The target is a DUF4097 family beta strand repeat-containing protein from Actinomycetes.

Target sequence: AQGTVKLDETASAHLTLMAGDVTVGRLGGPARITTQKGDLHITEAQRGTVELTTQAGDITIGTARGVSATLDAGTAYGRVHNALTNTEGAAAGLTIRATTSYGDITARSN

Starting antibody Fv, numbered sequentially along each chain: VH: QVQLVQSGAEVKKPGSSVKVSCKASGDTLSNQIVSWVRQAPGQGLEWMGGIFALVDTPNYAPKFQDTVTITADKSTNTVYMEMRSLRSEDTAVYYCASTWRTAYTNELRDPWGQGTLVTVSS VL: QSALTQPASVSGSPGQSITISCTGTSSDVGDLDYISWYQQHPGKAPKLMIFDVSERPSGVSNRFSGSKSGNTASLTISGLQVEDEADYYCSSIIKSELIPVFGGGTKLTVL

Modelled complex:
């Protein structure tokens, strides 16, 4: 792999990789994270637009406690597992956009 | 619902290039994978490449990676396929297709454009 | 040479059932968990009939069903109708390259 990126806590993130996994613990605001090969994981997202893209790999994202989020997700060869429990639609403070070609996408409320 | 409308038929000379457009109506293409598939007369379907429009990241079949460029224009909700150095065997119908899954039911949505005939002849 | 092999043609009579096979020719197309089936009438774009081996998109008749066993996937059309006459393609992903591939296609004739 070209590398692994781990951020324990950040207010925002803007990362582009060719290959490698990205893990973010606590994400306070917007993010755009892109790789071609590798998994993307965010443990707790708080607010803003969070855009996660890989071509080959899984995307996993959790919301912070009490955060309402919307999910816009796409994959061709895998499944979307939407386990978000806070779904206030347009009033939500967190918008998650997740895309992979080969892999699963999981979103859940923490 | 996404509907895909492609640009019209083209007649080209060998050695030239062609750029075919694929415009989505309805929902945006930004969270979807858009593929290009060709079908020569009387032949089967051949995947050429695709693009994640959100991040402008194309992927190509090895056969096409030196002659095909796939791009996206999010402002017009349009994806393009440009093929260079055309040869007579590139005569085919070129389809675009959009692929994604619904977040709640995992139903695969795979609308196809109407196809664009590209004829390459002297 | 496609990594997915289909018979060139099959035929059946109205009201009967027919099955079209799609066989992975190498480990690269592997487990066929994501096999899809497309129907194409002459002059028309392909239409998705089955995804994920056996799932039907909304609006596709339950006369169409899919299954797999080992490295072979099958599309079954029950209660065959004249309008089912078309070309049928299977499609899957090549694991090592993460790109789609189509089978060579099967012409279904309804006699």

All structures and binding outcomes here are computed predictions, not measurements.

## Heavy 31 and 59

True or false: the heavy N31Q/N59Q variant is predicted to bind less tightly than the starting design. False; the two come out about equal, and the start is kept. In CDR-H1, the longer glutamine still rests on target D72 but moves its hydrogen bond from there to target T99, probably an even trade. Heavy 59 only grazes target Q55 either way.

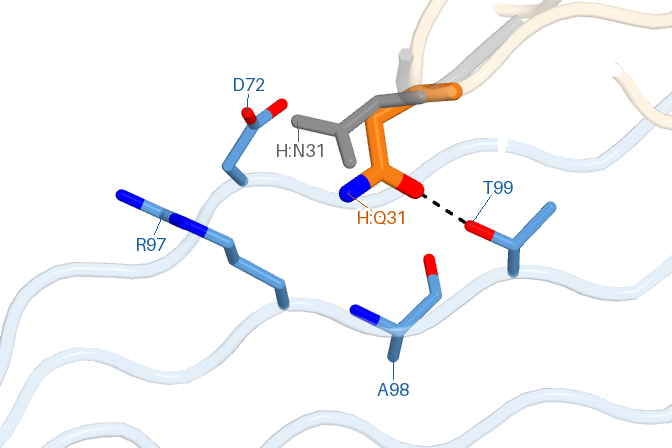
Heavy N31Q near target D72 and T99, with the old side chain gray, the new one orange and target residues blue. Throughout, dashed lines are the polar contacts of just the one model drawn; the text goes by what most predictions agree on, which may be fewer bonds.

## CDR-H3 with light 34 and 52

Is any binding penalty predicted from heavy R101L/L108Q with light Y34F/D52R? Yes, and the swaps are dropped. Originally, heavy R101 hydrogen-bonds to the backbone of target A76 and G78, light Y34 lies against target Y77 and G78, and light D52 forms a salt bridge with target R79. The variant has no reliable pose, but leucine's side chain cannot make those hydrogen bonds, and an arginine facing R79 would probably be repelled.

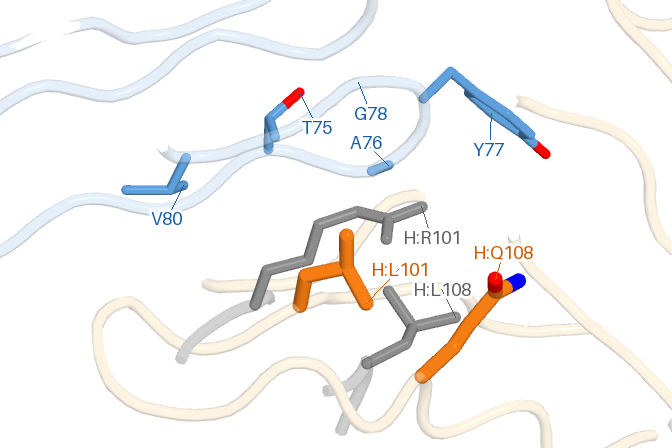
Heavy R101L/L108Q beside target T75, A76, Y77 and G78.

## Heavy 52 and 106

Should heavy F52L/N106Q be avoided? As a pair, yes: predicted binding drops. Heavy F52 in CDR-H2 spans target T53, Q55 and T99 through S101, while heavy N106 in CDR-H3 hydrogen-bonds to the backbone of target V80. Both contact patches could be disturbed, but without a dependable pose neither swap can be singled out.

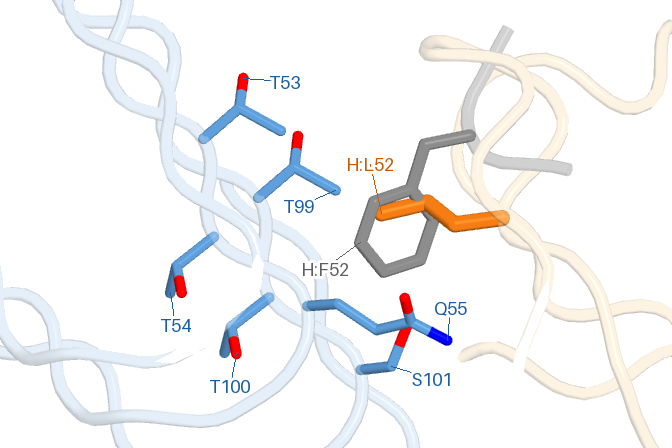
Heavy F52L near target T53, Q55, T99 and S101.

## Heavy 31, 101 and 106 with light 93

Does heavy N31W/R101T/N106W with light I93N weaken or strengthen predicted binding? It weakens it greatly, leaving the pose uncertain. The swaps replace side chains that hydrogen-bond to target D72, A76, G78 and V80, and put a polar amide where light I93 meets target Y77 and Y102. Losing polar and hydrophobic anchors together plausibly explains the large drop.

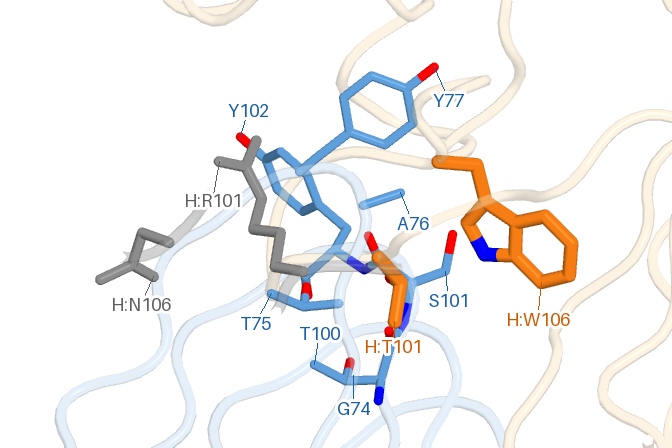
Heavy R101T/N106W laid onto the earlier design's pose, near target T75, A76 and Y77.

## Heavy 33, 57 and 103 with light 53

Does heavy I33L/T57S/A103S with light V53A leave modelled binding better or worse? Better, so this becomes the best design so far. In CDR-H2, heavy S57 hydrogen-bonds to target Q55, where threonine simply leaned on Q36 and Q55. That bond may outweigh the losses: heavy 33 leaves target S101 and just brushes A76, and heavy F52 lets go of target Q55. Heavy 103 stays marginal, and light 53 has no lasting contact.

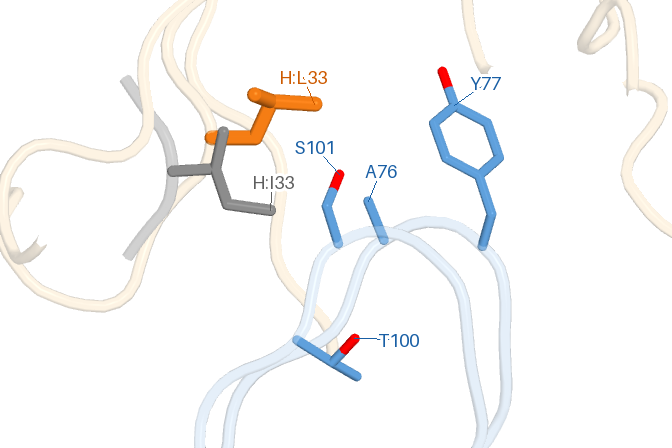
Heavy I33L near target A76, Y77 and S101.

## Heavy 52 and 100

True or false: heavy F52L/W100Y is expected to bind less tightly than the best design so far. False; it is predicted to bind more tightly, and both swaps stay. Heavy L52 keeps target T99 but gives up T100 and S101, while heavy L33 settles onto target A76, Y77 and S101, perhaps helped by the smaller neighbor. Heavy 100 only skims target T75 either way. The earlier loss with F52L may therefore reflect N106Q or the different background.

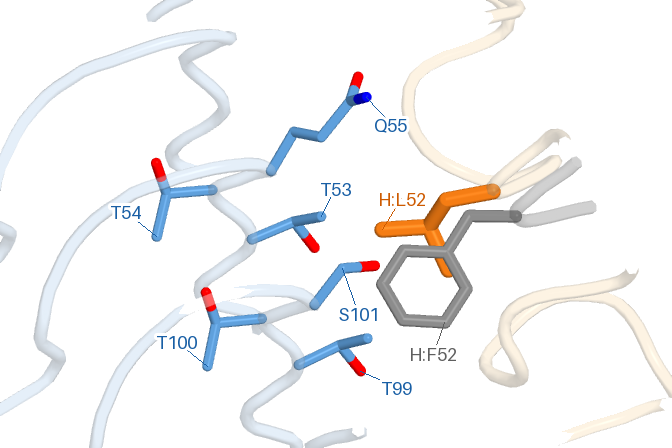
Heavy F52L near target T99, T100 and S101.

## Heavy 54 with light 52 and 93

Any predicted penalty from heavy L54V with light D52M/I93F? Yes, so none is kept. Light M52 touches target G78 and R79 but, being uncharged, cannot form the salt bridge. The shorter heavy V54 hardly reaches target T53 and T99, and light F93 holds target Y102 but loses Y77. Heavy R101 also loses its bond to target A76, so the cost is probably shared.

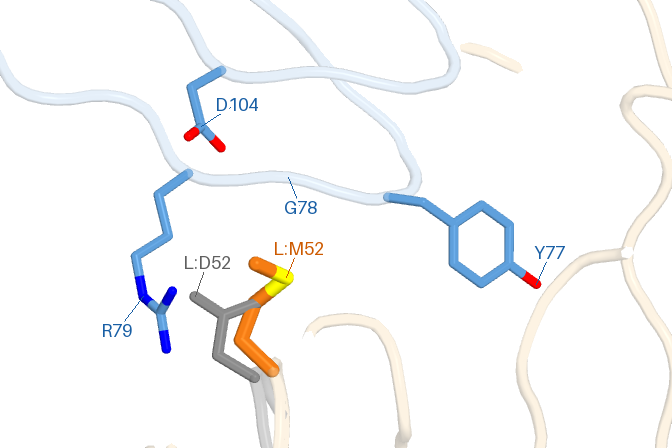
Light D52M near target G78 and R79, with the old binder laid onto the new pose.

## Heavy 31, 57 and 106 with light 98

Should heavy N31Y/S57Y/N106M with light L98I be avoided? Yes, computed binding falls. The tyrosines add packing, heavy Y31 on target G74 and T99 and heavy Y57 on target M18 and Q36. However, heavy M106 loses the hydrogen bond to target V80, light 98 loses its backbone bond to target Y102, and the salt bridge to target R79 disappears. The extra packing apparently cannot repay these polar losses.

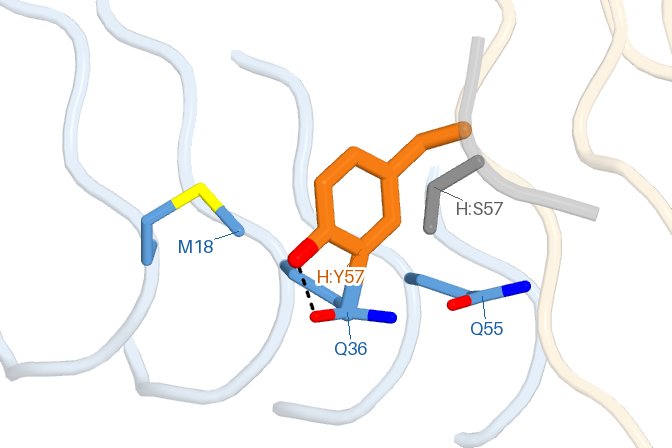
Heavy S57Y near target M18, Q36 and Q55.

## Heavy 31, 57, 100 and 106

Does heavy N31I/S57L/Y100V/N106S weaken or strengthen modelled binding? It weakens it sharply. Heavy L57 gains packing on target Q36 and Q55, and heavy V100 on target G74. But heavy I31 and S106 make no lasting contact, and heavy L33 slips off target A76 and Y77. Serine may be too short to reach the target V80 backbone as asparagine does.

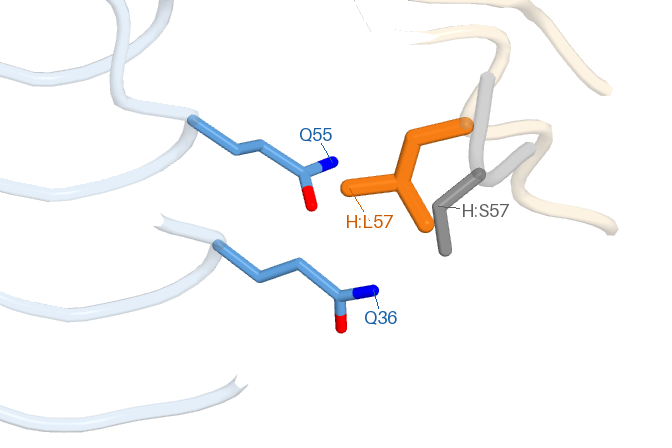
Heavy S57L beside target Q36 and Q55.

## Light 33 and 100

Is predicted binding better or worse with light D33E/P100V? Better, and the pair is carried forward. Light 33 stays clear of the target, and light 100 in CDR-L3 rests on target Y77 before and after. Nearby, heavy L33 gains target Y102, and light L98 trades its backbone bond to Y102 for packing on target A56. Replacing the rigid proline may let the loop fit more closely.

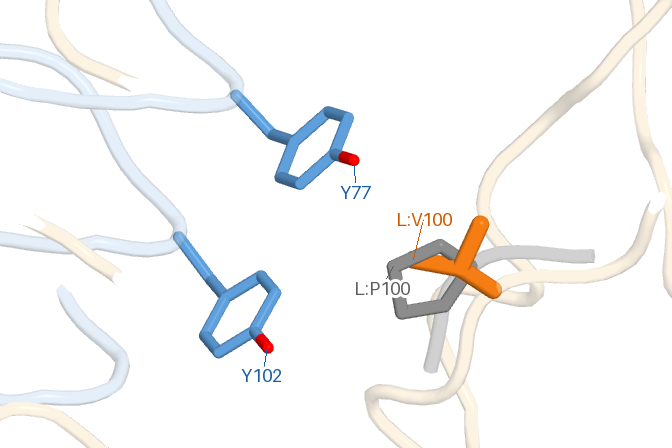
Light P100V beside target Y77 and Y102.

## Heavy 33 and light 98

True or false: heavy L33Y with light L98V is modelled to bind less tightly than the best design so far. True, and both leucines stay. Heavy Y33 adds a hydrogen bond to target Y102 but loses A76, while light V98 still meets target A56 and Y102. The ring may fit less well than leucine, or the shorter valine may pack more loosely.

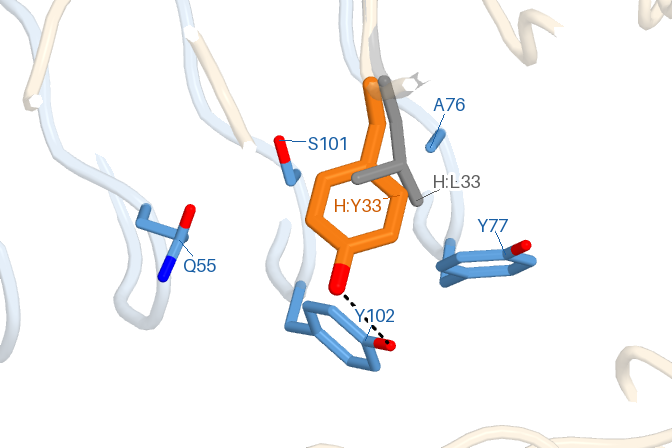
Heavy L33Y near target A76, Y77, S101 and Y102.

## Heavy 31, 55 and 104

Any computed penalty from heavy N31P/V55L/Y104N? None; it is a bonus, giving a new best design so far. In CDR-H2, valine at heavy 55 reaches target Q36 and Q55, whereas the longer leucine also covers strand residues T34, T53 and T54. Heavy S57 regains its hydrogen bond to target Q55. With heavy 31 and 104 still peripheral, the leucine is the likeliest contributor.

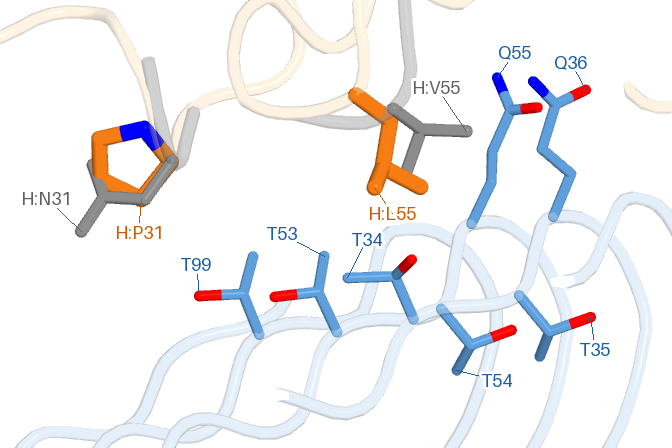
Heavy V55L/N31P near target T34, Q36, T53, Q55 and T99.

## Heavy 109 and light 98

Should heavy R109I with light L98V be avoided? Yes, expected binding declines. Heavy 109 has no stable target contact in either form, and light V98 keeps target A56 and Y102, so the contacts do not explain the loss. L98V has now appeared in two losing variants, though never alone.

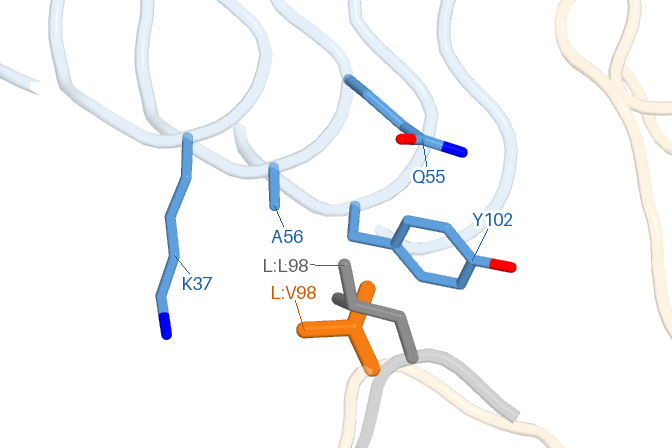
Light L98V near target A56 and Y102.

## Heavy 31 and 102

Does heavy P31Y/T102S weaken or strengthen predicted binding? It weakens it, and the swaps are discarded. Heavy Y31 only brushes target R97 and T99, and heavy 102 grazes target A73, G74 and V80 either way. These faint contacts leave the cause unclear.

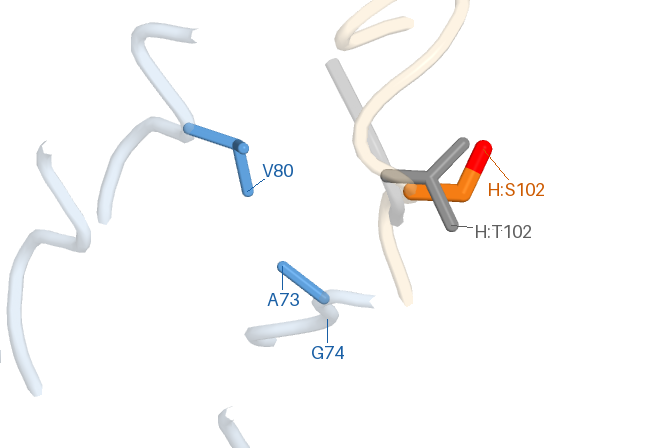
Heavy T102S near target A73, G74 and V80.

## What the target wants

The overall best design carries heavy N31P/I33L/F52L/V55L/T57S/W100Y/A103S/Y104N and light D33E/V53A/P100V, and is predicted to bind far better than the start.

Its sequence: VH: QVQLVQSGAEVKKPGSSVKVSCKASGDTLSPQLVSWVRQAPGQGLEWMGGILALLDSPNYAPKFQDTVTITADKSTNTVYMEMRSLRSEDTAVYYCASTYRTSNTNELRDPWGQGTLVTVSS VL: QSALTQPASVSGSPGQSITISCTGTSSDVGDLEYISWYQQHPGKAPKLMIFDASERPSGVSNRFSGSKSGNTASLTISGLQVEDEADYYCSSIIKSELIVVFGGGTKLTVL

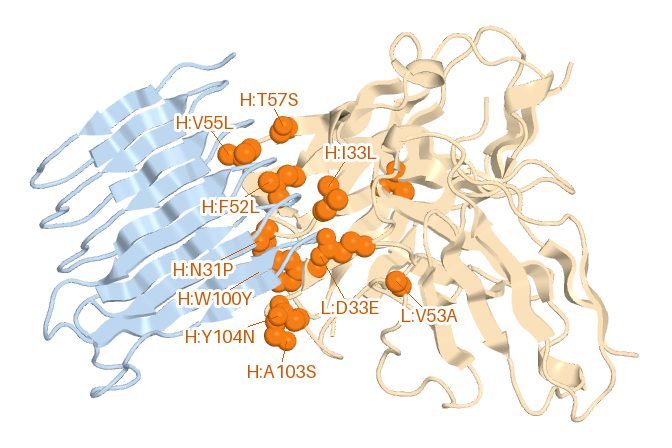
The whole final complex, target pale blue and binder pale orange, with side chains that differ from the start as orange spheres.

The predictions favor medium-sized aliphatic side chains around target Y77 and Y102, supplied by heavy L33 and light I93, L98 and V100, with light Y34 also against Y77. They likewise favor leucines at heavy 52, 54 and 55 over the patch formed by target T34, Q36, T53, Q55 and T99, beside a small hydrogen-bonding serine at heavy 57.

Target T75 through R79 calls for polar partners: heavy R101 to bond with the backbone, and an acid at light 52 to pair with R79. Heavy N106 is not among the final design's main contacts, yet every variant replacing it loses.

The predictions discourage removing those polar groups, shortening heavy L54 or light L98, and adding aromatic bulk at heavy 31, 33 or 57 or light 93. Since every variant combines swaps, each single-position preference remains an inference.